# Side-chain changes in an antibody Fv against a C15orf40 protein

The target was the product of a bilaterian chromosome LG6 open reading frame, a counterpart of human C15orf40. The sequence used may be just one domain of it.

Target sequence: MPRKQKEVKTPDSGPVTRDKTGSVSITVHAKPGSKHSSITDVSSQAVGVSIAAPPTDGEANTELVRYLAEVLELKKSQISLDKGSRSRDKVIKVDSSLDPEEVLKRLRQAAS

Starting heavy and light variable domains: VH: EVQLVESGGGLIQPGGSLRLSCAASGLIFRFNSMSWVRQAPGKGLEWVSVIRIRGKIYYADSVKGRFTISRDNSKNTLYLQMNSLRAEDTAVYYCARTFQGRTSWGQGTLVTVSS VL: DIQMTQSPSSLSASVGDRVTITCQASQDDDGWFNWYQQKPGKAPKLLIYDTSKLQTGVPSRFSGSGSGTDFTFTISSLQPEDIATYYCQQSDYKQWTFGQGTRLEIK

Modelled complex:
Amino acid sequence: MPRKQKEVKTPDSGPVTRDKTGSVSITVHAKPGSKHSSITDVSSQAVGVSIAAPPTDGEANTELVRYLAEVLELKKSQISLDKGSRSRDKVIKVDSSLDPEEVLKRLRQAAS
Amino acid sequence: EVQLVESGGGLIQPGGSLRLSCAASGLIFRFNSMSWVRQAPGKGLEWVSVIRIRGKIYYADSVKGRFTISRDNSKNTLYLQMNSLRAEDTAVYYCARTFQGRTSWGQGTLVTVSS
Amino acid sequence: DIQMTQSPSSLSASVGDRVTITCQASQDDDGWFNWYQQKPGKAPKLLIYDTSKLQTGVPSRFSGSGSGTDFTFTISSLQPEDIATYYCQQSDYKQWTFGQGTRLEIK
């Protein structure tokens, strides 16, 4: 009878990590329908982002990608939505030489 | 309905200094990148400078070392300090901001550098 | 740094004509690409943003398309009020780059 060891959940190292492919990922909690795009919070779990776009499909996701590219000072093509297209809980992939610490630093510098 | 209103333009002699202001409404500066763009009489548009959300600043090579962009987030006002002015700096100066790829422009303020 | 080559530099057309203006970027920056109309003494007016999206209040005869380094602006049926200079513009995280402009006149 195979026994699967129950994995003890450890806290992530933060909302910005490397995934198994070595890419940088940002865990985002999104709030569409805002008047202004902004980083509202950087917690141990997620980066809160208000999005100045309607919550309709595509528009909020497009503005989220645009806004994060602006904050991180990267090209639009370097920022992509990996998971959560129809969810407020999203994973953003960052294709750059920046490490997670630098990405997190830039997000905190933009936080309100 | 973003509104941008530039002021502070005028006639100045070469080597002089001038400070432009851009008052904004309908946005919060600390959440936005802000830019200056100029247009010499009869010429095309030329980007001058940007101050990014994180406070990083970039300048066109033609003004680097002479112009300083800044902002006062509490007053929602963007500034351009122009020193060591030259005749080729004569232009209408626009304040501009991009939102969702959409650019809002002020109406501009004229700077004339002439003896 | 990116250079924008806008063609033609000037254009004369009749009311009702289809007008096409092109811009070529020296590099594929995958930035934001816009088209502006400017009339004498006025600030530039945004017509097309993000390559092909029509700004609110802009007539549907205006359109944009393109990708990579090649971008096209079209007026499907020229009207007298379309006399202006048109500029393309690309922006990225660092700077904005404008085309040289196209002066459009009515024959």

The site centred on a helical stretch of the target and an adjoining loop, where acidic E70 and E73 lay just ahead of basic K75 and K76. Around them were H36, S38, A52 and a second helix bearing R106, Q109 and A110. Antibody residues are labelled heavy or light and numbered sequentially along each chain, and residues without a chain label belong to the target.

All structures and shifts in binding were computed, and none was checked by experiment. Each round was compared with the working design, the best one up to that point.

Round 1. Heavy F99K gave an affinity predicted to be compromised. The phenylalanine in CDR-H3 had rested against A52, and the lysine variant could not be placed on the target with confidence. A charged side chain was probably a poor partner for alanine's methyl group, so phenylalanine stayed.

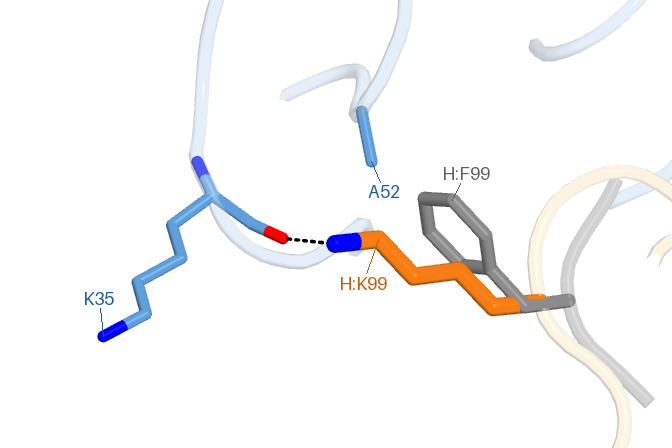
Heavy F99K near target K35 and A52, with the old side chain in gray, the new one in orange and target residues in blue. Throughout, dashed lines are the polar contacts of just the one model drawn; the text follows the consensus of the predictions, so the two can differ.

Round 2. Introducing heavy R30N was predicted to lower binding. The arginine in CDR-H1 had only grazed S112, and the variant had no reliable pose. So faint a contact did not explain the loss, and the change was dropped.

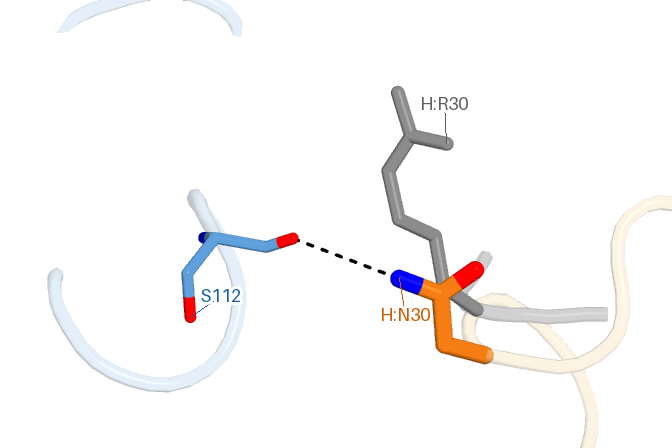
Heavy R30N beside target S112.

Round 3. For light K53R, predicted affinity went up. Lysine and arginine at this CDR-L2 position both just brushed T62, while elsewhere heavy F31 gained packing against H36. Arginine keeps the charge and offers more hydrogen-bond donors, but the local contacts showed no clear reason for the gain. The change entered the working design.

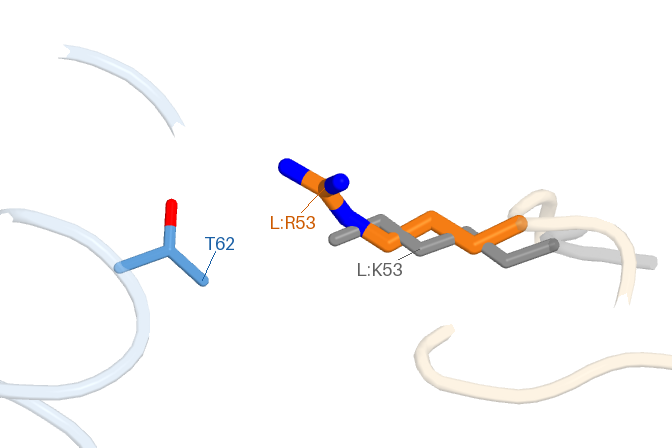
Light K53R beside target T62.

Round 4. Heavy R54I left modelled affinity severely compromised. This CDR-H2 arginine had formed a salt bridge with E73, hydrogen-bonded to Q109 and the V71 backbone, and packed against R106, Q109 and A110. The variant gave no dependable pose. Isoleucine cannot supply those polar bonds, which apparently mattered more than relieving the like-charge approach to R106. Arginine was retained.

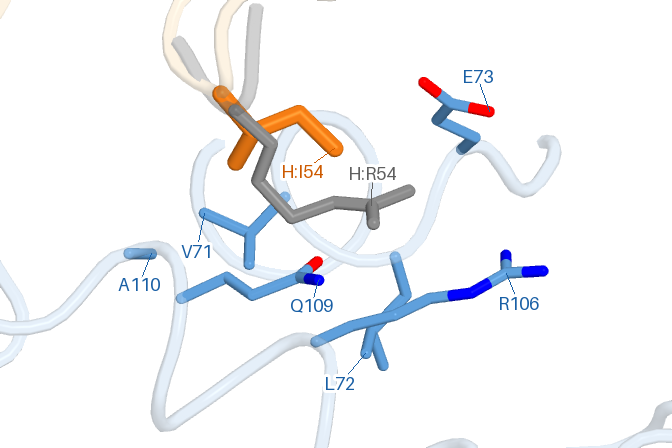
Heavy R54I among target V71, L72, E73, R106, Q109 and A110.

Round 5. Introducing heavy F31L was expected to lower binding sharply. The CDR-H1 phenylalanine had lain against H36 and S38, whereas the leucine variant's position was uncertain. Leucine is also hydrophobic, which suggested that this patch needed the breadth or flatness of a ring. The change was set aside.

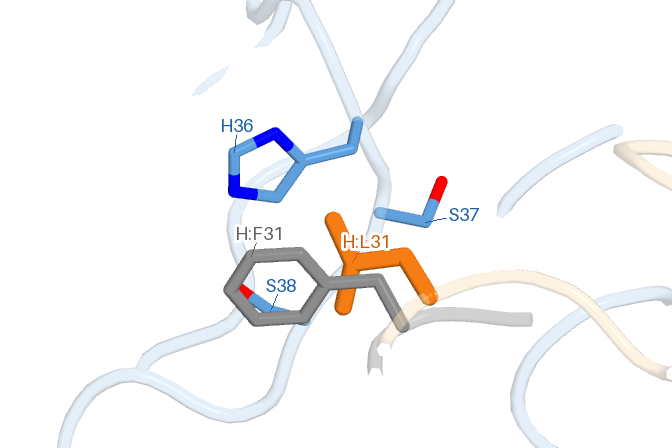
Heavy F31L laid onto the earlier design's pose, with target H36, S37 and S38.

Round 6. With heavy S33R, computed affinity went down. Serine in CDR-H1 had hydrogen-bonded to E70, but arginine scarcely reached that residue despite its complementary charge. Heavy R52 shifted its packing from E70 to E73, and the contacts of heavy F31 with H36 and light Y93 with L74 disappeared. Arginine seemed to give up a bond without replacing it, and serine stayed.

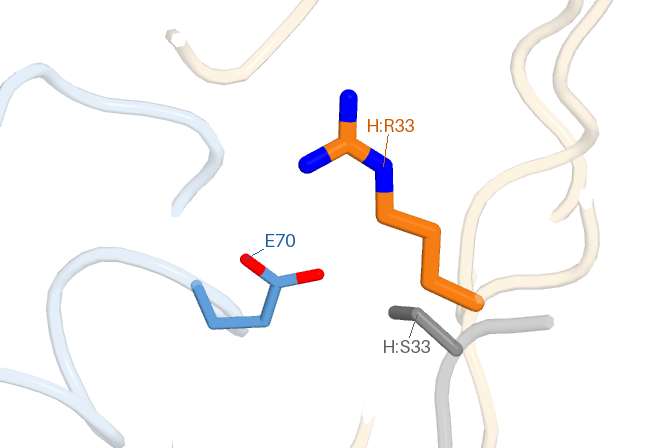
Heavy S33R beside target E70.

Round 7. Light Y93R yielded a weaker predicted affinity. The CDR-L3 tyrosine had packed against E73 and L74. Arginine kept both contacts, reached K75 and hydrogen-bonded to the E73 backbone, and heavy Q100 gained a bond to E63. However, light D29 lost its salt bridge to K75, and light D30 its packing against S77. The added positive charge may have unsettled the pairing around K75, and it was not kept.

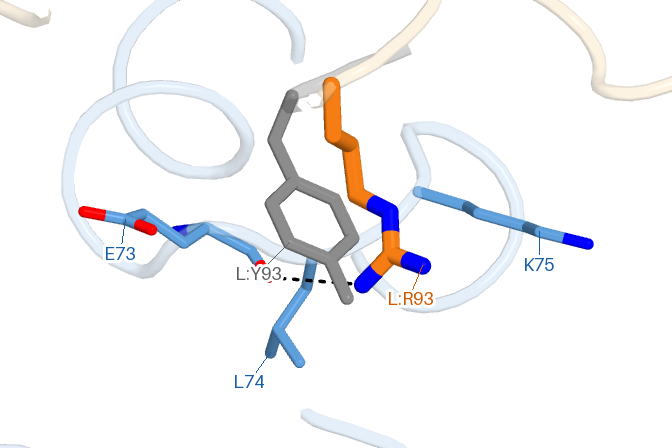
Light Y93R with target E73, L74 and K75.

Round 8. Introducing heavy R54G was predicted to cut binding steeply. Glycine removed the whole side chain that had linked V71 and E73 with the second helix, and no trustworthy pose emerged. As with isoleucine, the missing polar bonds were a likely cause. The working design stood.

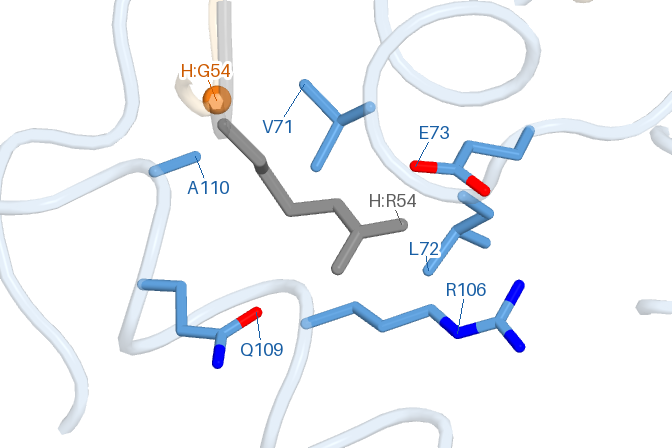
Heavy R54G among target V71, L72, E73, R106, Q109 and A110.

Round 9. For heavy R52T, modelled affinity rose. The CDR-H2 arginine had packed against E70 and formed a salt bridge with it, while threonine only skimmed E73. Heavy R54 also lost its V71 backbone bond and its A110 contact. In exchange, light D30 reached K75, light W32 reached A69, and light R53 hydrogen-bonded to T62. The smaller residue perhaps let the Fv settle differently, repaying the lost salt bridge through the light chain. Heavy T52 was carried forward.

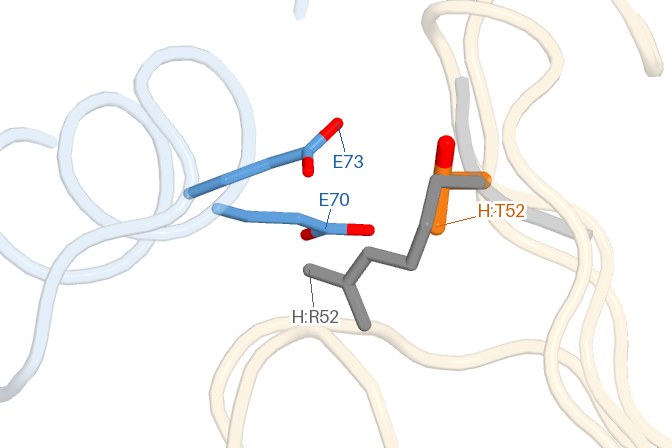
Heavy R52T with target E70 and E73.

Round 10. Heavy S33K + heavy R54I produced an affinity predicted to be impaired. Serine had held E70 through side-chain and backbone hydrogen bonds, but lysine made only glancing contact. Isoleucine packed against V71, E73 and A110 without arginine's bonds to E73 and Q109. The light chain also lost contacts with T62, A69 and L74. This round alone could not divide the cost between the two changes, and neither was adopted.

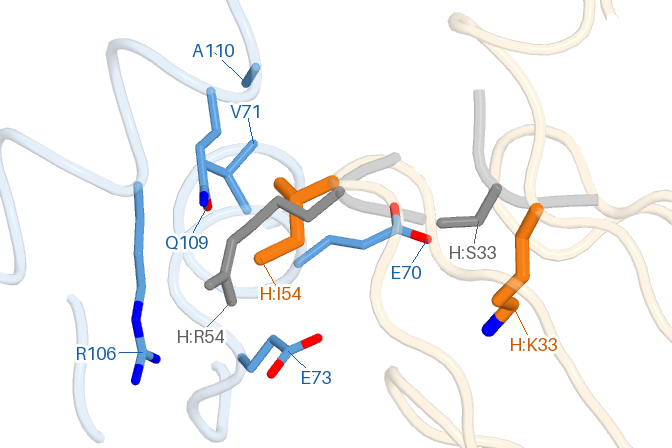
Heavy S33K + heavy R54I with target E70, V71, E73, R106, Q109 and A110.

Round 11. Introducing heavy R54I alone, now alongside heavy T52, was expected to lower binding greatly. Isoleucine fitted against V71, E73, R106, Q109 and A110, yet the salt bridge and the Q109 hydrogen bond were gone. Heavy K56 came close to the like-charged R106, and the light-chain contacts with T62 and A69 lapsed. Broader packing appeared to be no substitute for well-placed polar bonds, so arginine remained.

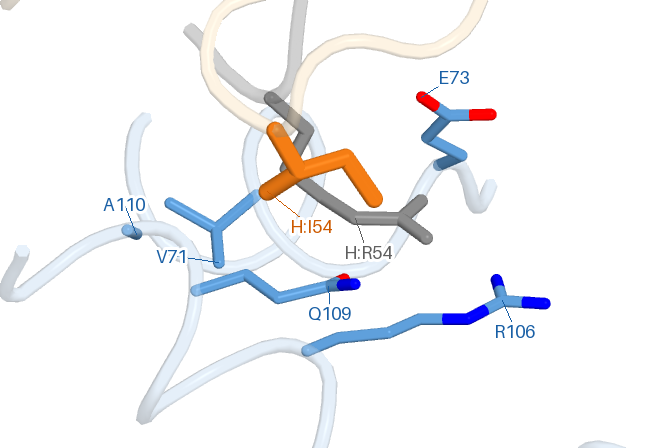
Heavy R54I with target V71, E73, R106, Q109 and A110.

Round 12. With heavy S33K alone, predicted affinity stayed about level. Lysine exchanged serine's hydrogen bonds to E70 for a salt bridge. Heavy R54 regained its V71 backbone bond, while light R53 lost its bond to T62. Unlike arginine in the earlier background, lysine engaged E70, which probably made the trade even. The result also pointed to heavy R54I as the main liability in round 10. With no gain, serine was kept.

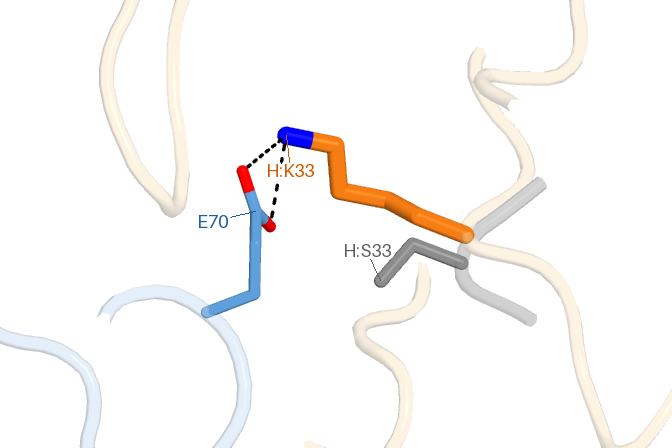
Heavy S33K beside target E70.

Round 13. Light D92E left computed affinity badly compromised. The CDR-L3 aspartate had formed a salt bridge with K75, but glutamate held no lasting contact with the target. Light D30 gained packing against K76 and light Y93 a bond to the E73 backbone, while the T62 and A69 contacts were lost. Since the charge was the same, the extra methylene probably misplaced the carboxylate. Aspartate stayed.

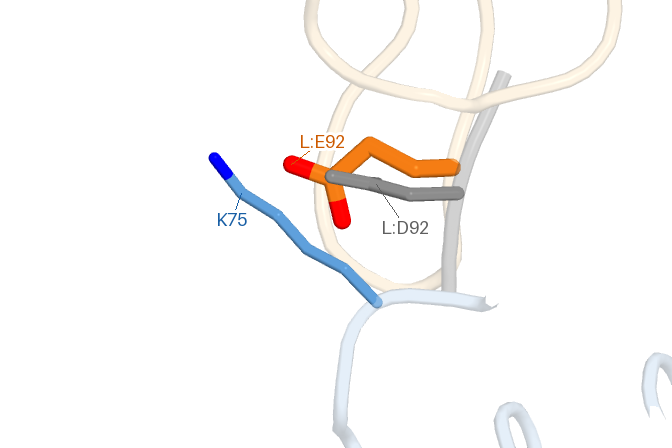
Light D92E beside target K75.

Round 14. Introducing heavy R54G + light R53T was predicted to reduce binding markedly. The pair removed the heavy arginine's bonds to E73 and Q109 and the light arginine that had bonded to T62, and the complex could not be modelled with confidence. Heavy R54G had been very costly by itself earlier, so the threonine's share was unknown. Both were discarded.

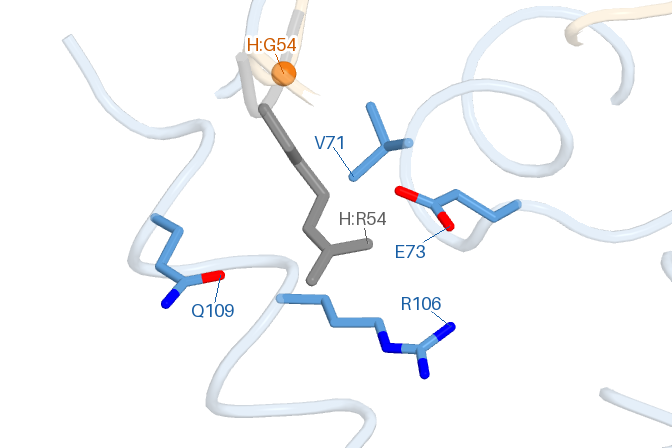
Heavy R54G with target V71, E73, R106 and Q109.

Round 15. For heavy K56N + light W32E, predicted affinity climbed. In CDR-H2, lysine had merely packed against E73, and asparagine added a hydrogen bond to it. In CDR-L1, tryptophan had lain against R66, A69 and K76, and glutamate kept only K76 but formed a salt bridge with it. Heavy R54 recovered its V71 backbone bond, light D29 replaced light D30 in packing against K75, and light R53 lost its T62 bond. Both new side chains plausibly suited their charged partners, though neither was tested alone. The pair joined the working design.

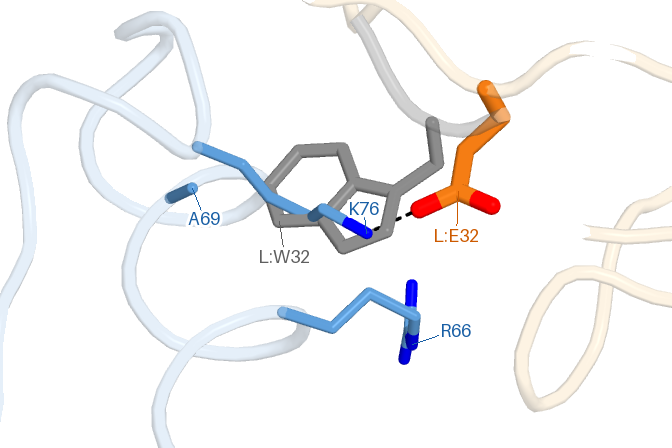
Light W32E with target R66, A69 and K76.

Round 16. Heavy R54I, in this updated background, gave a reduced modelled affinity. Isoleucine kept the packing against V71, E73, R106 and Q109 and added A110, but lacked the salt bridge and both hydrogen bonds. K75 also lost its contacts with light D29 and light D92, and heavy R30 left S112. The penalty was milder than in rounds 4 and 11, yet again suggested a need for arginine's polar end. The change was not taken up.

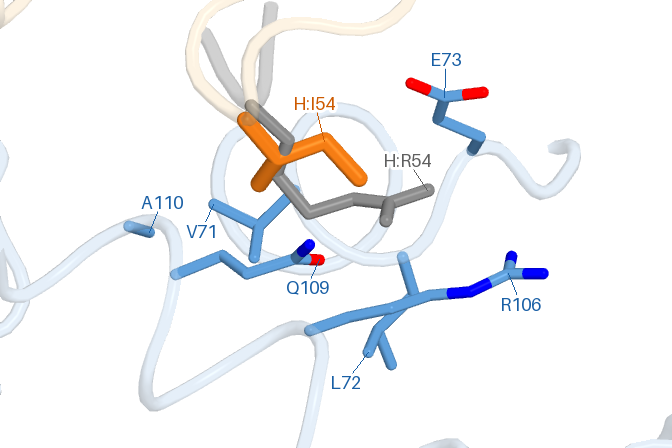
Heavy R54I among target V71, L72, E73, R106, Q109 and A110.

The best design overall came from round 15 and carried heavy R52T + heavy K56N + light W32E + light K53R. It was predicted to bind far better than the starting Fv, with a confidently modelled interface.

Final sequences: VH: EVQLVESGGGLIQPGGSLRLSCAASGLIFRFNSMSWVRQAPGKGLEWVSVITIRGNIYYADSVKGRFTISRDNSKNTLYLQMNSLRAEDTAVYYCARTFQGRTSWGQGTLVTVSS VL: DIQMTQSPSSLSASVGDRVTITCQASQDDDGEFNWYQQKPGKAPKLLIYDTSRLQTGVPSRFSGSGSGTDFTFTISSLQPEDIATYYCQQSDYKQWTFGQGTRLEIK

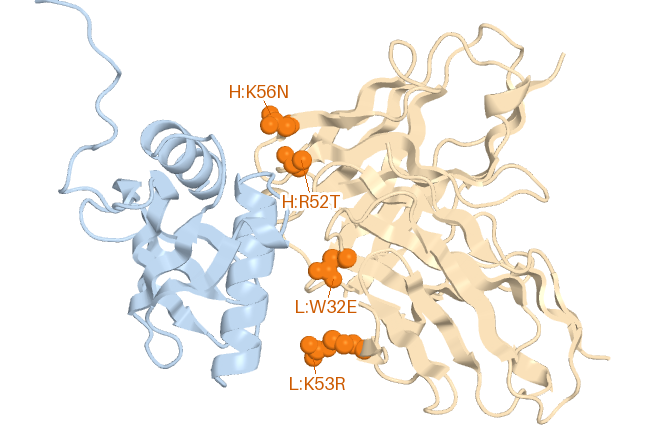
The whole final complex, with the target in pale blue, the antibody in pale orange and side chains that differ from the start as orange spheres.

The predictions favored a heavy chain that met the target's acidic residues with well-placed hydrogen-bond donors. Heavy R54 was the clearest requirement, bonding to E73, Q109 and the V71 backbone. Heavy T52, N56 and Y58 also bonded to E73 in the final model, and heavy S33 held E70, where lysine was tolerated. At the edges, the predictions favored aromatic rings at heavy 31 against H36 and S38, heavy 99 against A52, and light 93 against E73 and L74. Arginine was preferred at heavy 30 and light 53 for reasons the contacts left unclear.

On the light chain, the favored design answered the target's lysines with acids: light D29 and D92 for K75, and light E32 and D50 for K76. The changes to avoid, by these predictions, were replacing heavy R54 with isoleucine or glycine, shrinking heavy F31 to leucine, lengthening light D92, and adding positive charge at heavy 99 or light 93. Arginine at heavy 33 or 52 was also disfavored despite the nearby E70, suggesting that an opposite charge helped only where the side chain also fitted.